# Editing a minibinder against a Coprothermobacter RimM domain protein

The target was a RimM N-terminal domain-containing protein from Coprothermobacter, possibly just one domain of it.

Target sequence: MPKDRICLGRFGKVFGLKGEIYFNLYGSEDILRTTDEFYLENGTLLKVERLGVGPDGRFVVKLLGYDTPESVETFVNQKVYVKGRSGKGDTYTTSELLEMDVIVNGQVVGRVLDLQGTDEAPFLLLDINGELRRAPFTREALSIDRVKKTITVSSEGFLV

Starting minibinder sequence: NNEELRLKYFKYIVSELAKLYKKTKNPEKKEEYKKQLFELKKFAEKKGEKYKEFVDKVMKEVGI

Every structure and binding effect described here was predicted by computation, not measured.

## Trial 1

The edit was E to R at position 28. The variant's complex with the target was predicted to be about as tight as that of the parent, the best design so far. Neither side chain made steady target contact from this spot in helix 2, which probably explains why reversing the charge mattered little. The parent was kept.

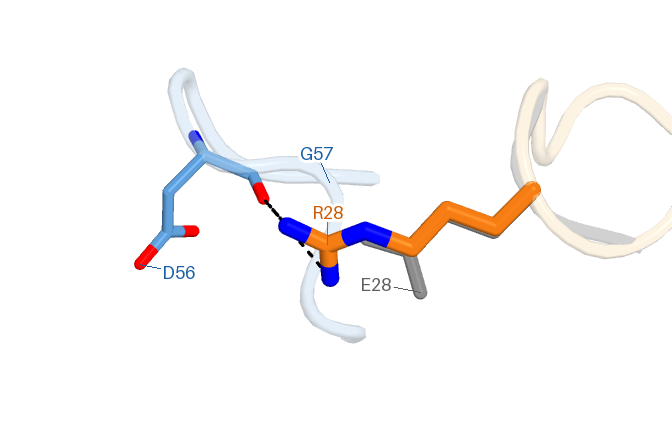
E to R at binder position 28, with the old binder laid onto the new pose: old side chain gray, new one orange, and target D56 and G57 blue. The close-ups each come from a single predicted structure, whose polar contacts are dashed; only those that persist from model to model count as bonds in the text.

## Trial 2

With E to F at position 32, the variant was predicted to bind about as well as the parent. In helix 2, E32 had hydrogen-bonded to target Q116 while sitting near the like charge of target D114. F32 instead packed against target L125 and L132. Relieved repulsion and new hydrophobic contact may have been offset by the lost hydrogen bond and a few contacts lost along helix 1. The edit was dropped.

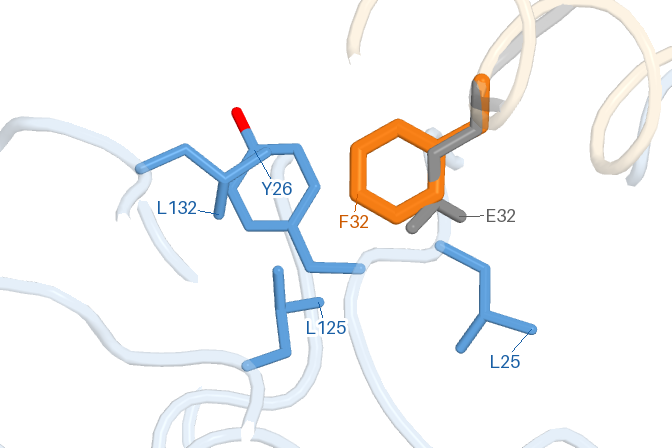
E to F at position 32 with target L25, Y26, L125 and L132, the old binder laid onto the new pose.

## Trial 3

For K to R at position 23, the predicted change in binding was negligible. K23, in helix 1, had no steady target contact, and R23 only grazed target T118. Exchanging positive side chains at the fringe apparently offered little, and the parent stayed.

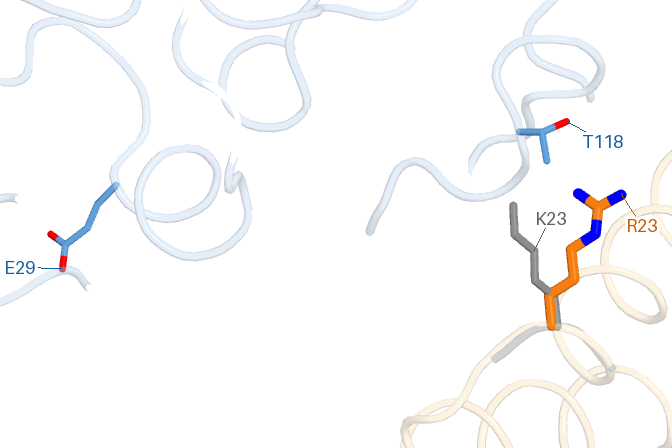
K to R at position 23, with target E29 and T118.

## Trial 4

Two edits, E to F at position 16 and F to M at position 43, together seemed to hurt predicted binding. E16 in helix 1 had hydrogen-bonded to target T118, including its backbone. F16 still packed there, but its ring could form neither bond. M43 in helix 2 retained the contact with target V160. The pose shifted, and binder Y12 lost its hydrogen bond to the backbone of target P122. Lost polar anchors are a plausible cause, though neither edit was tested alone. Both were dropped.

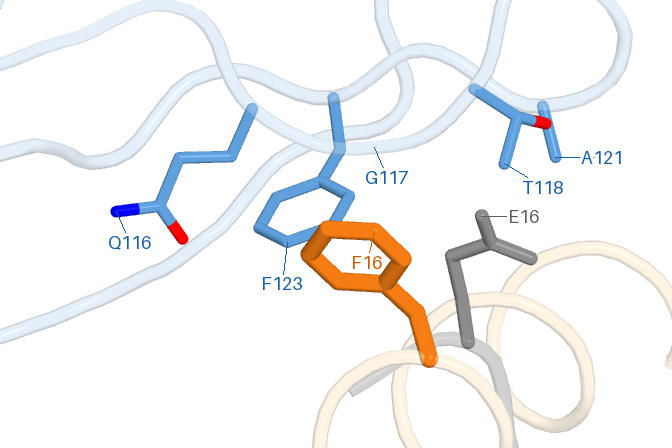
E to F at position 16, with target Q116, G117, T118, A121 and F123.

## Trial 5

Following Y to W at position 9 and F to L at position 43, the binder was predicted to hold the target about as strongly as before. W9 in helix 1 kept tyrosine's packing on target P136 and F158 but lost its hydrogen bond to target E140. L43 made no steady contact, and binder F10 and L40 also lost touch with target V160. The contacts do not explain why these losses cost so little. The parent was retained.

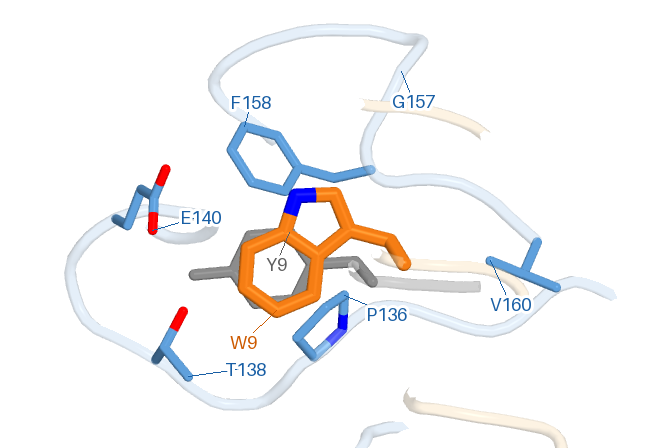
Y to W at position 9, with target P136, E140, F158 and V160.

## Trial 6

The edit was E to V at position 28, and the modelled complex was about as tight as the parent's. Valine, like glutamate and arginine, found no steady target contact here, suggesting that this position was indifferent to charge. The edit was not kept.

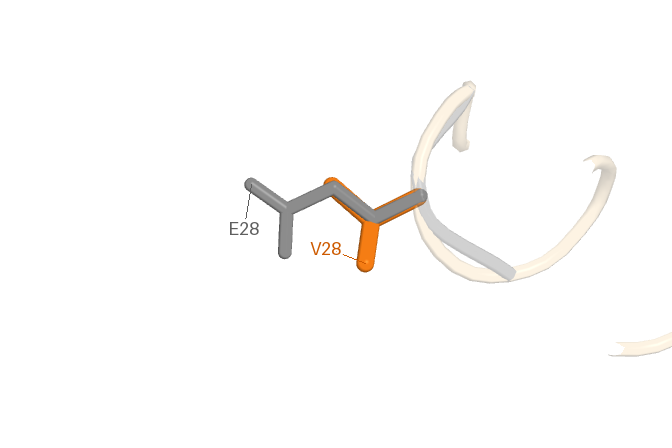
E to V at position 28, the old binder laid onto the new pose, with no target residue close enough to draw.

## Trial 7

With Y to I at position 9, the variant was predicted to bind better. I9 gave up the hydrogen bond to target E140, kept the packing on target P136 and F158, and reached target V160. Nearby, binder N2 gained a hydrogen bond to target S155 and binder L5 packed against target G157. A smaller nonpolar side chain may have let this end of helix 1 settle against the hydrophobic patch. This variant became the parent.

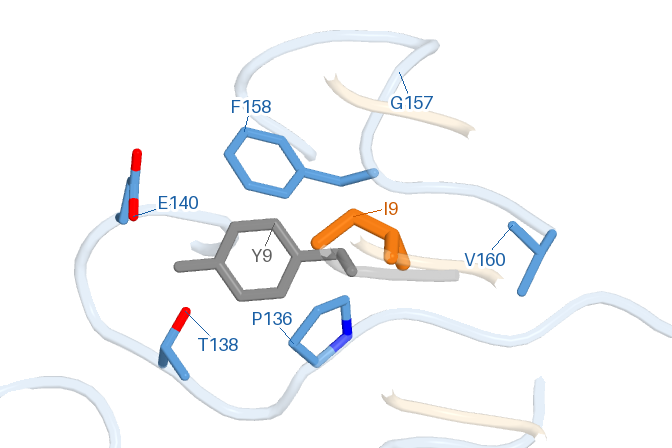
Y to I at position 9, with target P136, E140, F158 and V160.

## Trial 8

Three edits in helix 1 came together: N to E at position 2, I to A at position 9, and K to F at position 19. The predicted change in binding was an increase. E2 exchanged the hydrogen bond to target S155 for one to the backbone of target G157, despite the like charge of target E156 nearby. A9 no longer reached target V160 but still touched P136 and F158. F19 packed on target T118, where lysine had made no steady contact.

Binder K8 also gained a salt bridge with target E140, and binder Y12 gained packing on target P122 and T138. The helix may have seated better, but no single edit could be credited. All three were carried forward.

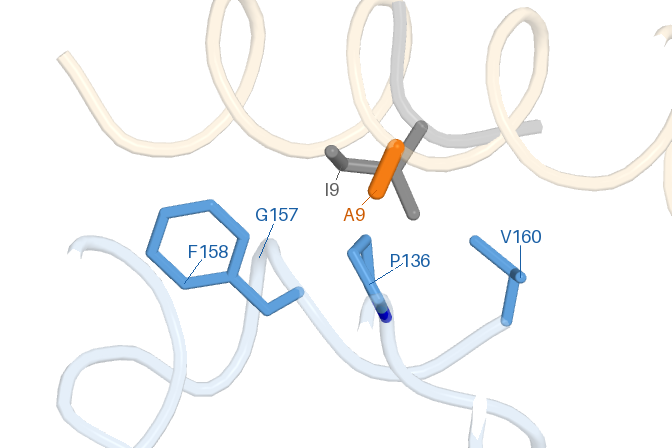
I to A at position 9, with target P136, G157, F158 and V160.

## Trial 9

The pairing of L to F at position 17 and E to R at position 39 seemed to hurt predicted binding badly. F17 in helix 1 kept leucine's contact with target F123 and added one with target R134. In helix 2, E39 had formed a salt bridge with that arginine, whereas R39 made no steady contact. Replacing an attractive charge with a repulsive one is a likely cause, though the bulkier F17 may have contributed. Binder E2 and R6 also lost hydrogen bonds to target G157. Both edits were discarded.

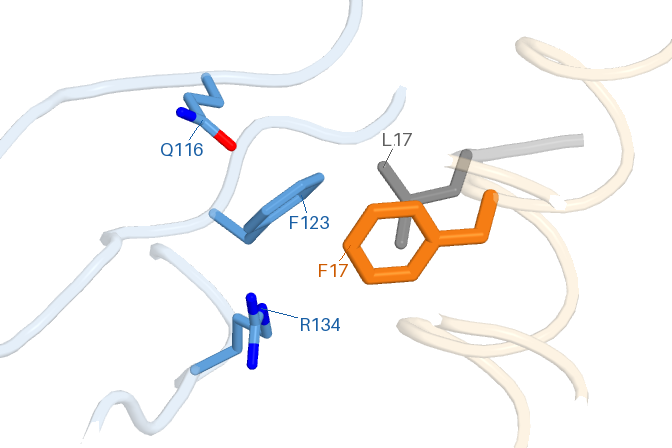
L to F at position 17, with target Q116, F123 and R134.

## Trial 10

Following R to N at position 6 and E to Q at position 16, the binder was predicted to bind more strongly. N6 in helix 1 kept the backbone-to-backbone hydrogen bond with target G157 and added bonds to the backbones of target G157 and L159, a role suited to a short amide. Q16 preserved glutamate's packing and a hydrogen bond to target T118, but lost the bond to its backbone. The new bonds from N6 offer a plausible explanation, although the edits were not separated. Both entered the parent.

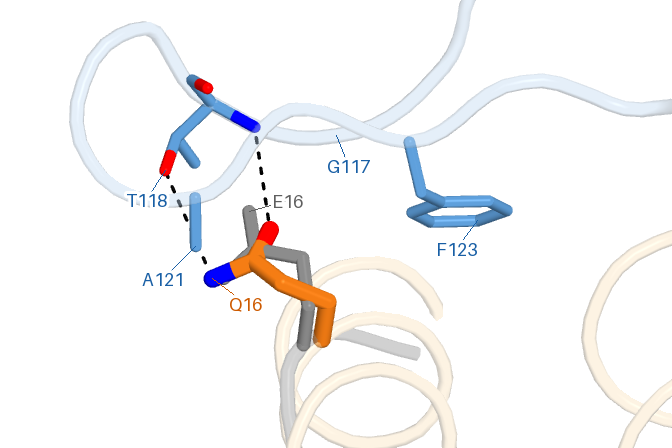
E to Q at position 16, with target G117, T118, A121 and F123.

## Trial 11

The edit was Q to E at position 36, and the complex was predicted to be far weaker than the parent's. Q36 in helix 2 had hydrogen-bonded to target Q116 and R134 and packed against the arginine. E36 replaced all this with a salt bridge to R134. Binder E32 also lost its bond to target Q116, and binder I13 its contact with target P136.

An amide both donates and accepts hydrogen bonds, while a carboxylate only accepts. The site apparently needed that versatility more than another negative charge near binder E32 and E39. Q36 stayed.

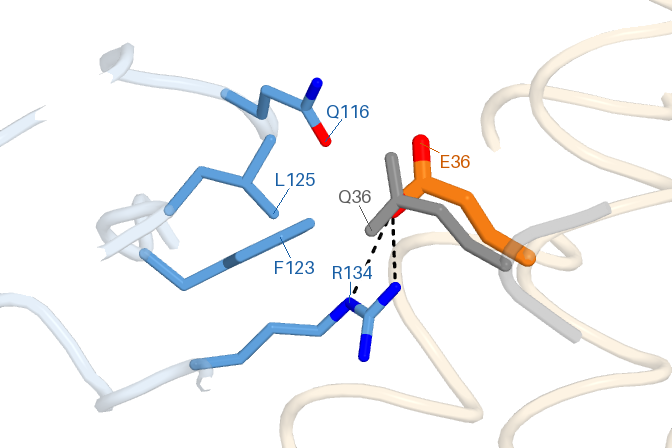
Q to E at position 36, with target Q116, F123, L125 and R134.

## Trial 12

With E to M at position 2, L to W at position 17 and L to V at position 20, the variant was predicted to bind far worse. In the parent, these helix 1 positions had touched target G157, F123 and G117, respectively. The variant could not be placed on the target with confidence, so its contacts offered no explanation. Tryptophan may have been too bulky beside target F123, but that is conjecture. None of the edits was kept.

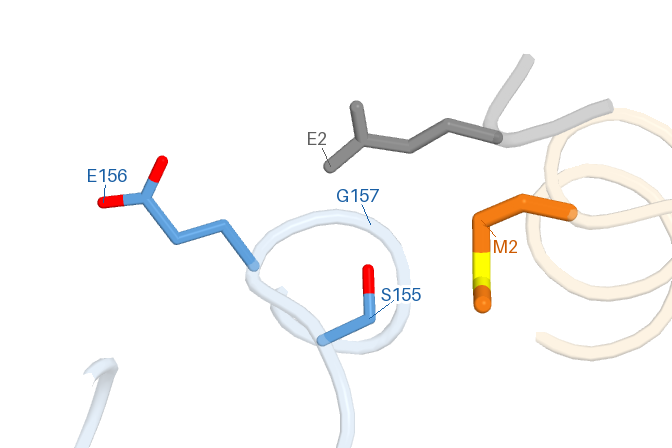
E to M at position 2, with target S155, E156 and G157.

## Trial 13

For E to K at position 2, A to L at position 9 and E to D at position 39, the predicted change in binding was a decrease. K2 lost glutamate's contacts with target G157 and formed no steady pairing with target E156. L9 touched target P136 and F158, as alanine had, and D39 retained the salt bridge to target R134. However, binder Y12 lost its packing on target P122 and P136, and binder N6 lost a bond to target G157. Helix 1 may have sat less snugly, though the responsible edit was unclear. The parent stood.

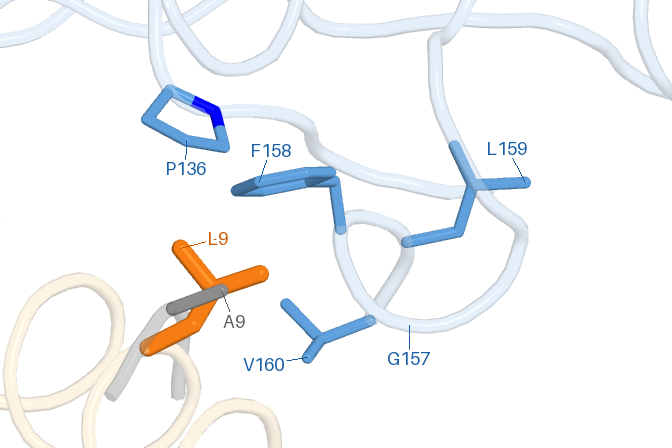
A to L at position 9, with target P136, G157, F158, L159 and V160.

## Trial 14

Together, Y to L at position 12 and F to Y at position 19 seemed to hurt predicted binding. Y12 in helix 1 had packed against target A121, P122, P136 and T138 and hydrogen-bonded to the P122 backbone. L12 touched only A121. Y19 packed on target T118 just as phenylalanine had, while binder E2 lost its hold on target G157. Losing the tyrosine at position 12 looked the likelier cause. Both edits were dropped.

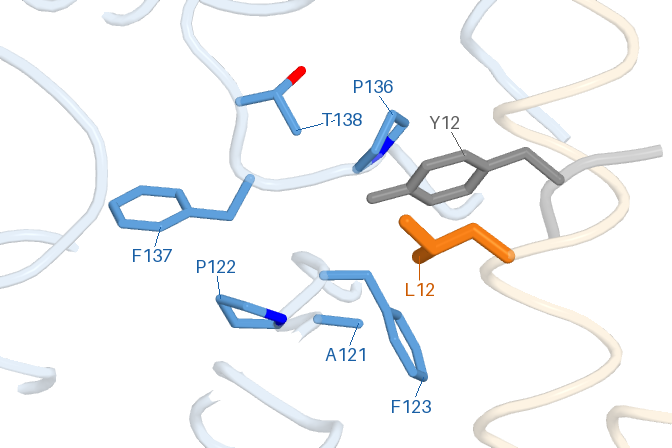
Y to L at position 12, with target A121, P122, P136 and T138.

## Trial 15

Following N to F at position 6 and Y to F at position 12, the binder was predicted to bind more weakly. F6 kept the main-chain bond with target G157 and added packing on target L159 and V160, but lost asparagine's other hydrogen bonds. F12, lacking the hydroxyl, still touched target A121 and P136 but no longer bonded to P122. Both edits removed polar links to the target backbone, and the extra hydrophobic contact apparently did not compensate. Neither was kept.

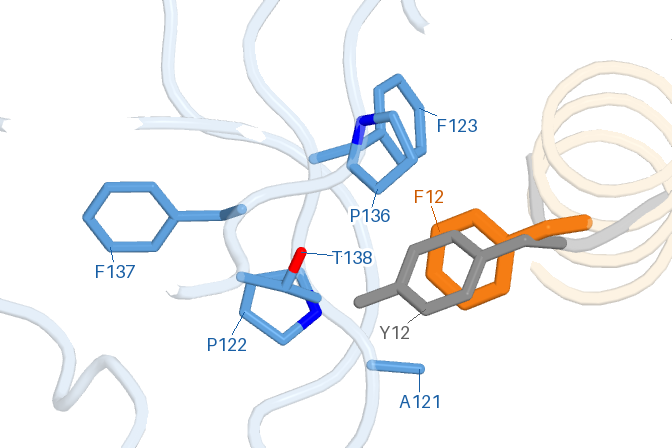
Y to F at position 12, with target A121, P122, P136 and T138.

## Trial 16

The edits were E to S at position 2 and Y to L at position 12. The modelled complex was less tight than the parent's. S2 made no steady contact, L12 again touched only target A121, and binder N6 lost its hydrogen bonds to target G157 and L159. Helix 1 thus seemed to have loosened at two anchoring sites. The parent was unchanged.

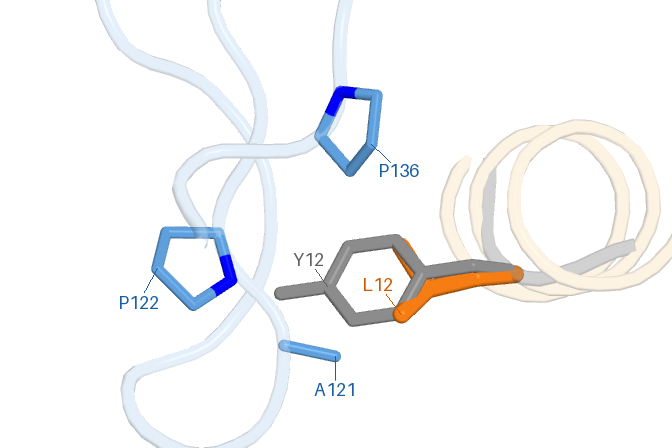
Y to L at position 12 with target A121, P122 and P136, the old binder laid onto the new pose.

## The resulting design

The best design came from trial 10. Relative to the start, it carried N to E at position 2, R to N at 6, Y to A at 9, E to Q at 16 and K to F at 19, all in helix 1. It was predicted to bind far better than the start, with a confidently modelled interface.

Final sequence: NEEELNLKAFKYIVSQLAFLYKKTKNPEKKEEYKKQLFELKKFAEKKGEKYKEFVDKVMKEVGI

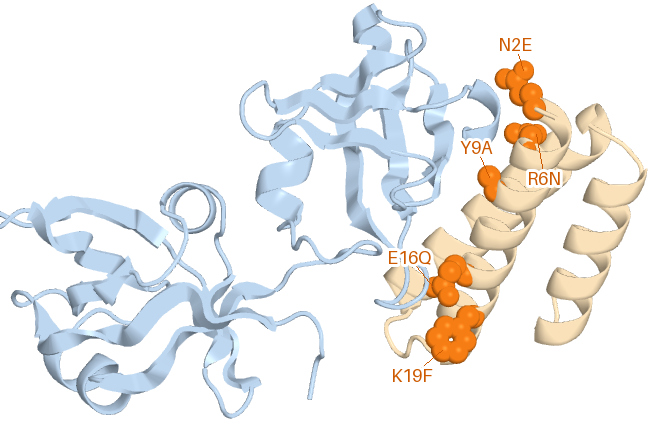
The final complex, target pale blue and binder pale orange, with side chains that differ from the start as orange spheres.

## What this target wants

Along binder helix 1, the predictions favored polar anchors around a hydrophobic center. E2 and N6 bonded to the target backbone at G157, and N6 also at L159. Y12 combined ring packing with a bond to target P122, and Q16 bonded to target T118. Position 9 did best with alanine or isoleucine against target P136 and F158, although leucine appeared in a variant predicted to be weaker. Binder I13 and L17 covered target F123, F19 rested on target T118, and K8 paired with target E140.

On helix 2, the predictions favored a neutral amide at position 36 between target Q116 and R134, and an acid at 39 facing R134. Binder L40 and F43 packed on target V160. Positions 23, 28 and 32 tolerated the edits tried.

The clearest thing to avoid was glutamate at 36. The predictions also disfavored replacing E2 or Y12, phenylalanine at 6 or 16, aromatic bulk at 17 and a positive charge at 39, though each was tested only alongside other edits.